# Notebook: a nanobody against a LuxR-type helix-turn-helix domain

The target is an HTH luxR-type domain-containing protein from unclassified Planctomycetota.

Target sequence: MVFSAKYWDYLKKCWHLTPREIQIAKLVCMGLDNSRIGKKTGISYNTVRAHLVNIFRKMGVKGKAGLILGFIEAIQKTKF

Starting nanobody, numbered like the target straight along the chain: EVQLVESGGGLVQAGGSLRLSCVASGIDVSTSRLAWYRQPPGNERDWVATIAGDVTGYADSVKGRFTVSRDNAKNTLYLQMNSLEPEDTATYYCWDPFRRIWGQGTLVTVSS

Every structure and every outcome below is computed, with the predicted complexes judged at the binding interface; nothing here has been measured.

## CDR2 beside Gly60 and Lys58, CDR3 over Trp15

Round 1 tries A52L. Ala52 is a small CDR2 residue of the binder, resting against Gly60 in a loop of the target. The mutant is a poorer predicted binder than the starting design, which therefore stays in place. The model no longer settles on a trustworthy placement, so there are no new contacts to read. Leucine's extra bulk may be hard to fit where alanine sits close to the target.

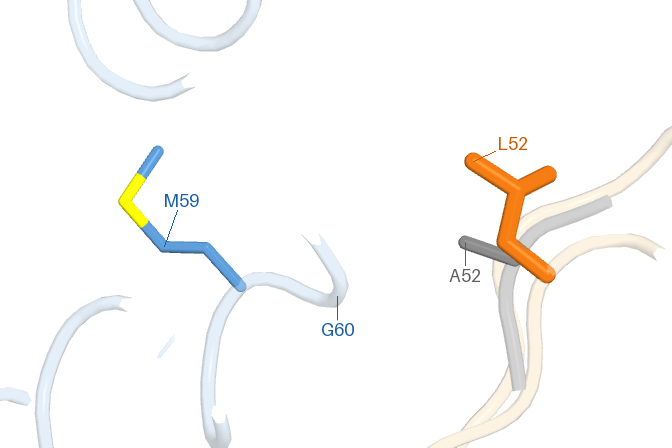
A52L, with the old side chain in gray, the new one in orange and target residues Met59 and Gly60 in blue. Here and below, any dashes link polar atoms that lie close in one sampled model; the text counts only contacts that most of the models share.

Round 2 pairs T50Q in CDR2 with P97M in CDR3. The side chain of Thr50 hydrogen-bonds to the backbone of the target's Lys58 and also rests against that residue. Pro97 lies against Cys14 and Trp15 on a target helix. Together the mutations give a far poorer predicted binder, and neither is kept. The binder's position becomes uncertain, so the contacts cannot say which change does the harm. Both new side chains are longer and more flexible than the old ones, which may be part of the problem.

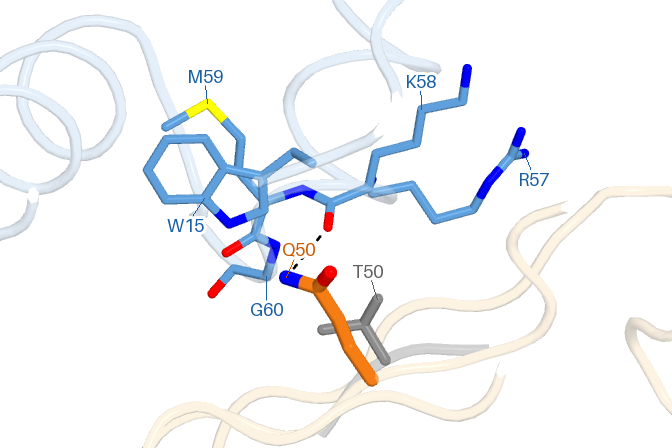
T50Q, shown with target residues Trp15, Arg57, Lys58, Met59 and Gly60.

Round 3 combines Y58S and F98Y. Tyr58, in CDR2, only grazes the target's Arg57. Phe98, in CDR3, has a much larger footprint, covering Trp15, Glu73, Ala74 and the side chain of Lys77. With both changes the design is again far poorer as a predicted binder, and the starting sequence remains the best. No reliable placement comes out of the model. Tyrosine keeps the aromatic ring at 98 but adds a polar hydroxyl, which may suit this mostly greasy contact less well; the loss of Tyr58 could matter just as much.

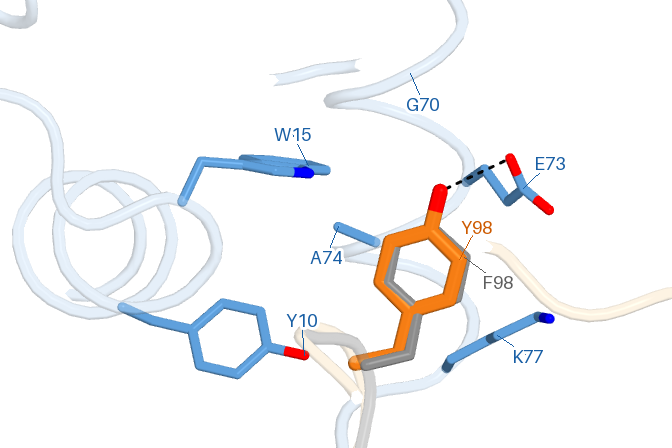
F98Y, shown with target residues Tyr10, Trp15, Gly70, Glu73, Ala74 and Lys77.

Round 4 changes one CDR2 residue, G57D. Gly57 makes only slight contact with the target's Arg57, so an aspartate here would put a negative charge near a positive one. Even so, the predicted binder is far poorer, and Gly57 is retained. The pose is not dependable, and the expected charge attraction does not rescue it. One possibility is that the loop needs the backbone freedom that glycine provides.

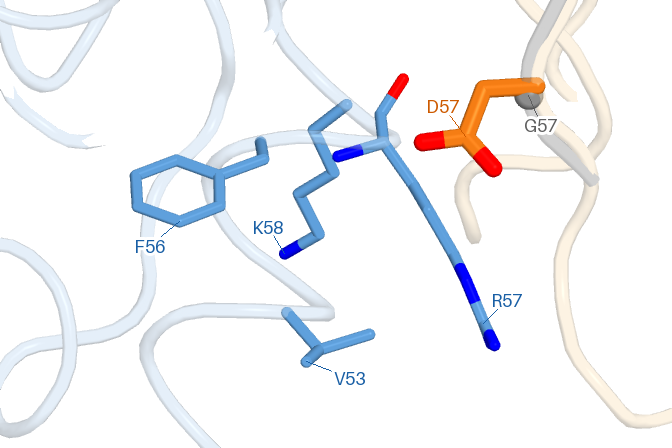
G57D, laid onto the earlier design's pose, with target residues Val53, Phe56, Arg57 and Lys58.

## CDR3 along Tyr10, Lys13 and Cys14

Round 5 makes two CDR3 mutations, P97S and R100Q. Pro97 still touches Cys14 and Trp15, while Arg100 lies against Tyr10, on the same target helix. This pair is a better predicted binder, and both mutations carry forward. Ser97 keeps its neighbors and its side chain now hydrogen-bonds to the backbone of Cys14. Gln100 does something similar with the backbone of Tyr10 and also reaches Lys13. The gain probably reflects these added polar contacts, though the round cannot divide the credit between them.

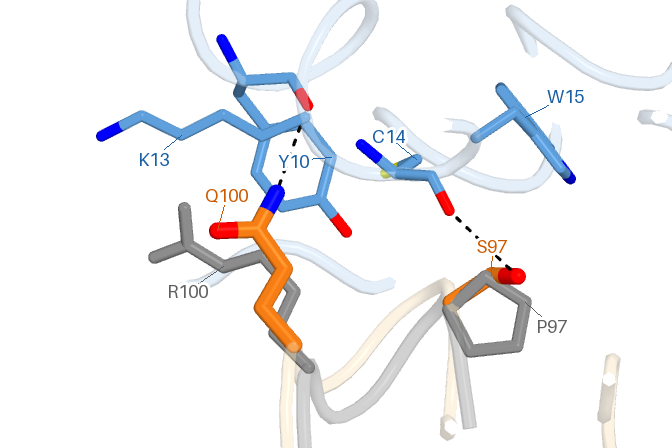
P97S and R100Q, shown with target residues Tyr10, Lys13, Cys14 and Trp15.

## Thr50 at the end of the Arg57–Met59 helix

Round 6 returns to CDR2 with T50D. Thr50 still has its hydrogen bond to the backbone of Lys58. The aspartate version is a far poorer predicted binder, and threonine stays. No dependable pose emerges. A negative charge near the positive Lys58 might look attractive on paper, so simple charge matching does not account for the result.

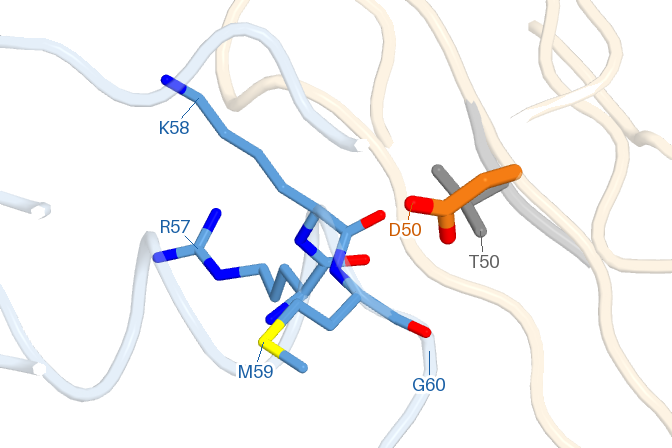
T50D, laid onto the earlier design's pose, with target residues Arg57, Lys58, Met59 and Gly60.

Round 7 joins T50Q to S97M. Thr50 holds the Lys58 backbone as before, and Ser97 holds the backbone of Cys14 while touching Trp15. The double mutant turns out far poorer as a predicted binder, so the best design so far is still the one from round 5. Its placement is too uncertain to give contacts. Methionine cannot replace serine's side-chain hydrogen bond, a likely cost, but the glutamine changes at the same time.

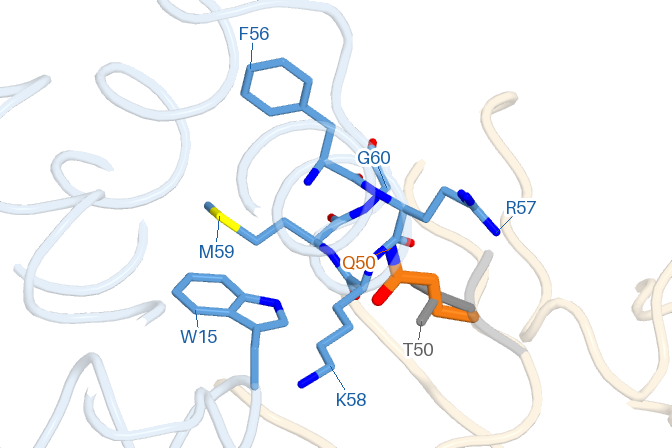
T50Q, laid onto the earlier design's pose, with target residues Trp15, Phe56, Arg57, Lys58, Met59 and Gly60.

## CDR1 facing Glu73

Round 8 tests R33Y. Arg33, the CDR1 contact, forms a salt bridge with the target's Glu73 and hydrogen-bonds to the backbone of Met59. Tyrosine gives a poorer predicted binder, and Arg33 is kept. This time the contacts can be read: Tyr33 hydrogen-bonds to Glu73 and lies against Trp15, while Val55 of the binder picks up Val61. These gains do not make up the difference, perhaps because tyrosine has no positive charge to pair with Glu73.

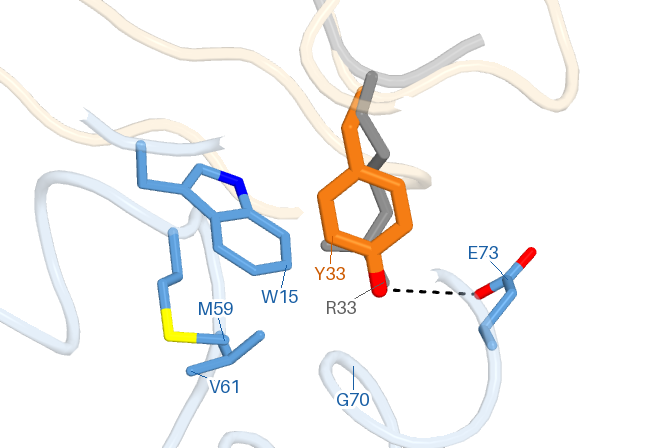
R33Y, shown with target residues Trp15, Met59, Val61, Gly70 and Glu73.

## Phe98, and the CDR2 edge at Gly60

Round 9 combines Y58V with F98R. In the current model Tyr58 hydrogen-bonds through its backbone to Arg57. Phe98 makes a backbone hydrogen bond to Tyr10, and its ring covers Trp15, Glu73, Ala74 and Lys77. The pair is a far poorer predicted binder and is dropped. The model loses confidence in where the binder sits. Arginine at 98 would bring a positive charge toward Lys77, which may be unfavorable despite Glu73 nearby, but the change at 58 clouds the reading.

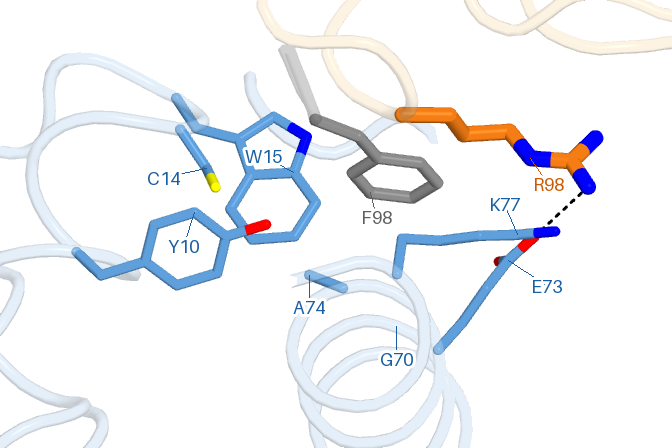
F98R, shown with target residues Tyr10, Cys14, Trp15, Gly70, Glu73, Ala74 and Lys77.

Round 10 repeats A52L, now with Ser97 and Gln100 in place. Ala52 is still up against Gly60. The leucine version is a far poorer predicted binder, a larger drop than in round 1, and alanine remains. Again there is no firm pose to interpret, and the added bulk is still the simplest suspect.

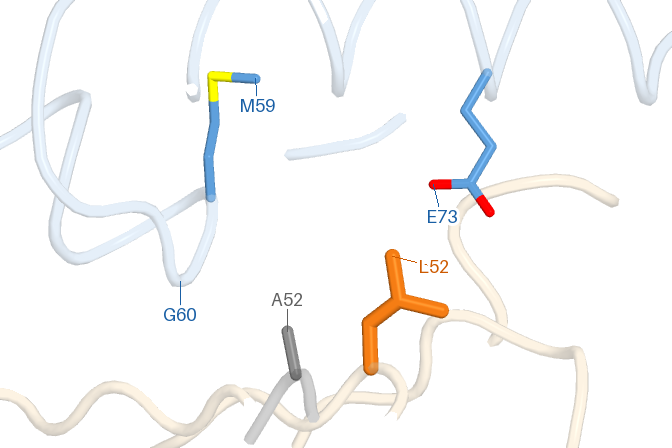
A52L, shown with target residues Met59, Gly60 and Glu73.

Round 11 makes V55N in CDR2. Val55 touches Gly60 and Lys62 in the target's loop. Asparagine is a better predicted binder here, and it joins the best design so far. Its side chain hydrogen-bonds to the backbone of Gly60 while still resting on that residue, although the Lys62 contact is no longer seen. The likely advantage is that asparagine can form a hydrogen bond that valine's side chain cannot.

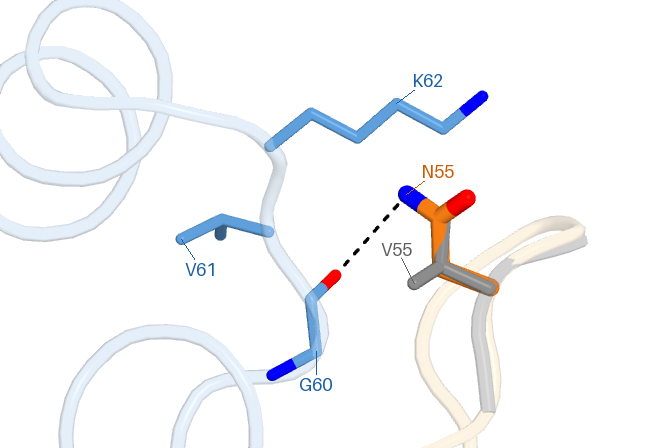
V55N, shown with target residues Gly60, Val61 and Lys62.

## CDR3 from Trp95 to Gln100

Round 12 puts arginine back at one CDR3 position, Q100R. Gln100 hydrogen-bonds to the backbone of Tyr10 and touches Tyr10 and Lys13. The result is a far poorer predicted binder, so glutamine stays. Arg100 reaches Tyr10, Lys13 and Cys14 but loses the hydrogen bond, while Ser97 gains one to Trp15 and moves off Cys14. Placing arginine's positive charge beside the positive Lys13 is a plausible cost.

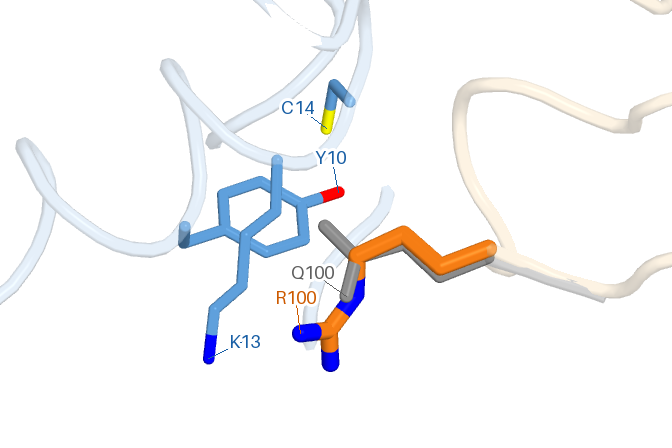
Q100R, shown with target residues Tyr10, Lys13 and Cys14.

Round 13 tries F98L on its own. Phe98 still covers Trp15, Glu73, Ala74 and Lys77, with its backbone bonded to Tyr10. Leucine is a better predicted binder, and it is carried forward. Leu98 keeps the backbone hydrogen bond and every side-chain neighbor except Lys77. Elsewhere, Ala52 loses its touch on Gly60 and Ser97 its packing against Cys14. Fewer contacts accompany a better prediction, so the contacts do not explain the gain.

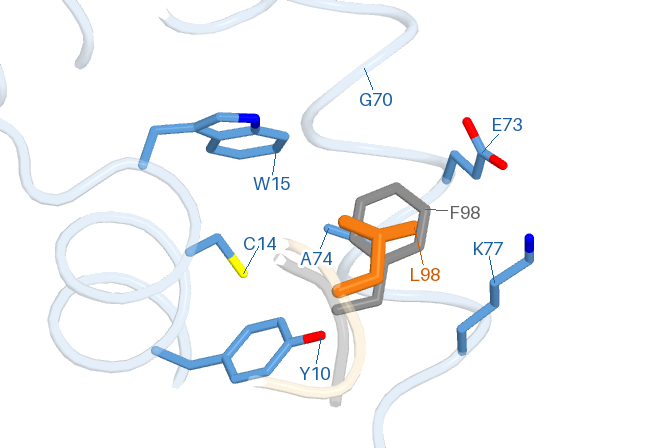
F98L, shown with target residues Tyr10, Cys14, Trp15, Gly70, Glu73, Ala74 and Lys77.

Round 14 brings in S97L and Q100I. Ser97 hydrogen-bonds to the backbone of Cys14 and lies on Trp15; Gln100 does the same for the backbone of Tyr10, beside Lys13. With both replaced, the design is a far poorer predicted binder, and the round 13 design stands. The pose is unreliable. Neither new side chain can hydrogen-bond, which probably counts against the pair.

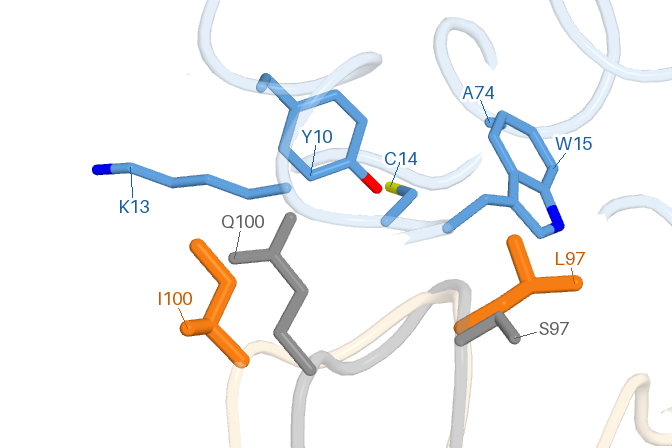
S97L and Q100I, shown with target residues Tyr10, Lys13, Cys14, Trp15 and Ala74.

Round 15 couples W95S with Q100M. Trp95, at the start of CDR3, hydrogen-bonds to the backbone of Cys14 and covers Cys14 and His16, while Gln100 keeps its hold on Tyr10. This too is a far poorer predicted binder, and both original residues remain. No placement can be trusted. Serine is much smaller than tryptophan and would give up much of its contact surface, though the methionine may share the blame.

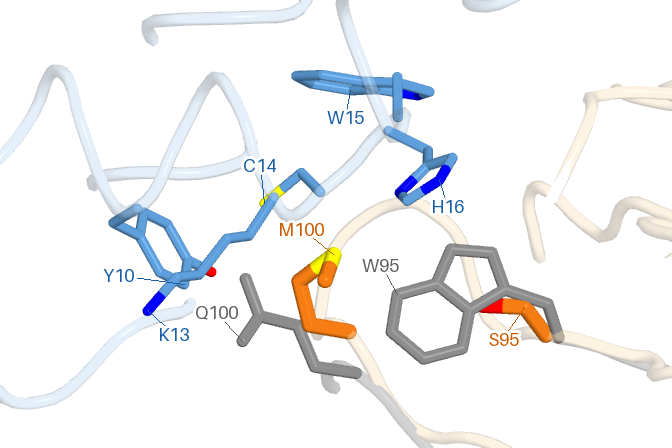
W95S and Q100M, shown with target residues Tyr10, Lys13, Cys14, Trp15 and His16.

## Thr50 once more, with Leu98

Round 16 tests T50I. Thr50 is still bonded to the backbone of Lys58. Isoleucine makes a far poorer predicted binder and is set aside. The model moves the binder to a different pose, in which Ile50 lies against Ala65, Ile68 and Leu69 of the target. Isoleucine is also branched but has no hydroxyl, so losing the hydrogen bond at Lys58 may help explain the shift.

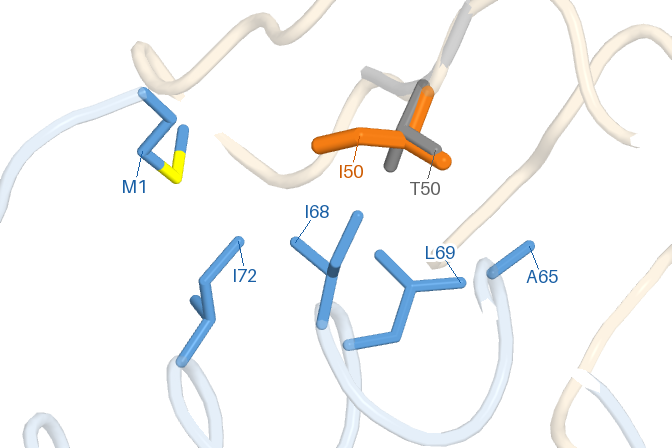
T50I, with the old binder laid onto the new pose and target residues Met1, Ala65, Ile68, Leu69 and Ile72.

Round 17 combines T50Y and L98V. Thr50 has the same role as before, and Leu98 covers Trp15, Glu73 and Ala74. The double mutant is a far poorer predicted binder, and neither change is kept. The binder's position is again unclear. Tyrosine is much larger than threonine, which may be hard to accommodate, but the shorter valine at 98 could also contribute.

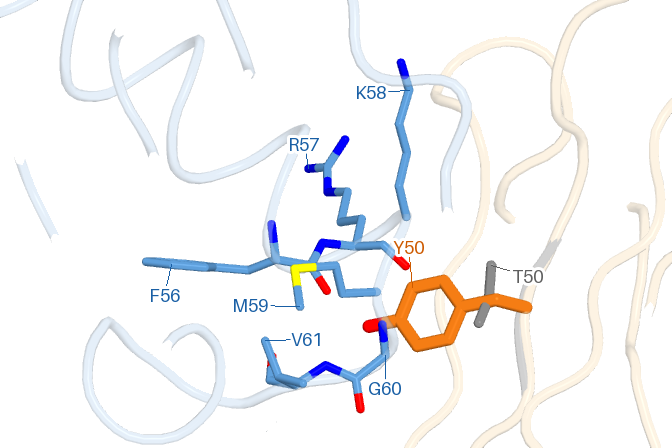
T50Y, laid onto the earlier design's pose, with target residues Phe56, Arg57, Lys58, Met59, Gly60 and Val61.

## The whole interface

The best design overall is the one from round 13. It differs from the start by V55N, P97S, F98L and R100Q, and it is a far better predicted binder, with a confidently modelled interface.

Final design: EVQLVESGGGLVQAGGSLRLSCVASGIDVSTSRLAWYRQPPGNERDWVATIAGDNTGYADSVKGRFTVSRDNAKNTLYLQMNSLEPEDTATYYCWDSLRQIWGQGTLVTVSS

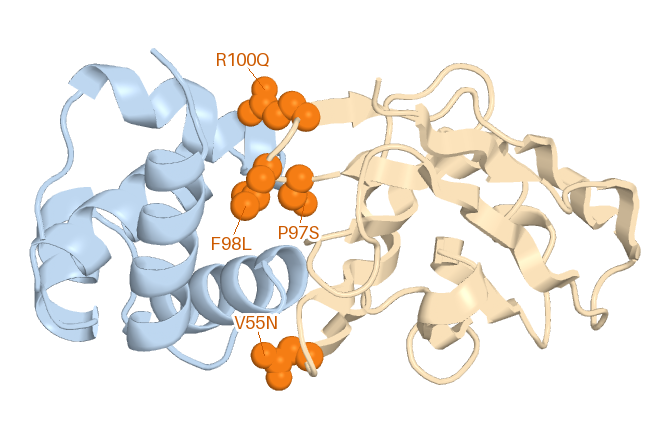
The whole final complex, with the target in pale blue, the binder in pale orange and the side chains that differ from the start as orange spheres.

## What this target wants from a binder

The predictions favor a compact, polar CDR2. Position 50 wants threonine, small and able to hydrogen-bond to the Lys58 backbone: aspartate and isoleucine each fail alone, and glutamine and tyrosine fail in pairs. Position 52 favors alanine over leucine in both tests. Position 55 favors asparagine, which can bond to the backbone of Gly60, over valine. Gly57 is best left alone, at least where aspartate is the alternative.

In CDR1, arginine at 33 is favored over tyrosine, in keeping with its charge pairing with Glu73.

In CDR3, position 98 favors leucine over phenylalanine against Trp15 and Ala74. Tyrosine, arginine and valine there appear only in losing pairs, so their own effects are unsettled. At 100, glutamine is favored over arginine, which would sit close to Lys13. Serine at 97 arrives together with that glutamine, so its separate value is unproven, but its hydrogen bond to the Cys14 backbone is a sensible feature to keep. Greasy replacements at 97 and 100 fail, though always in company. Trp95 looks important from its contacts, but its only test is also a paired one, as are both tests of Tyr58.

What to avoid, then, is extra bulk at 50 and 52, the loss of side-chain hydrogen bonds to the target's backbone, and added positive charge near Lys13.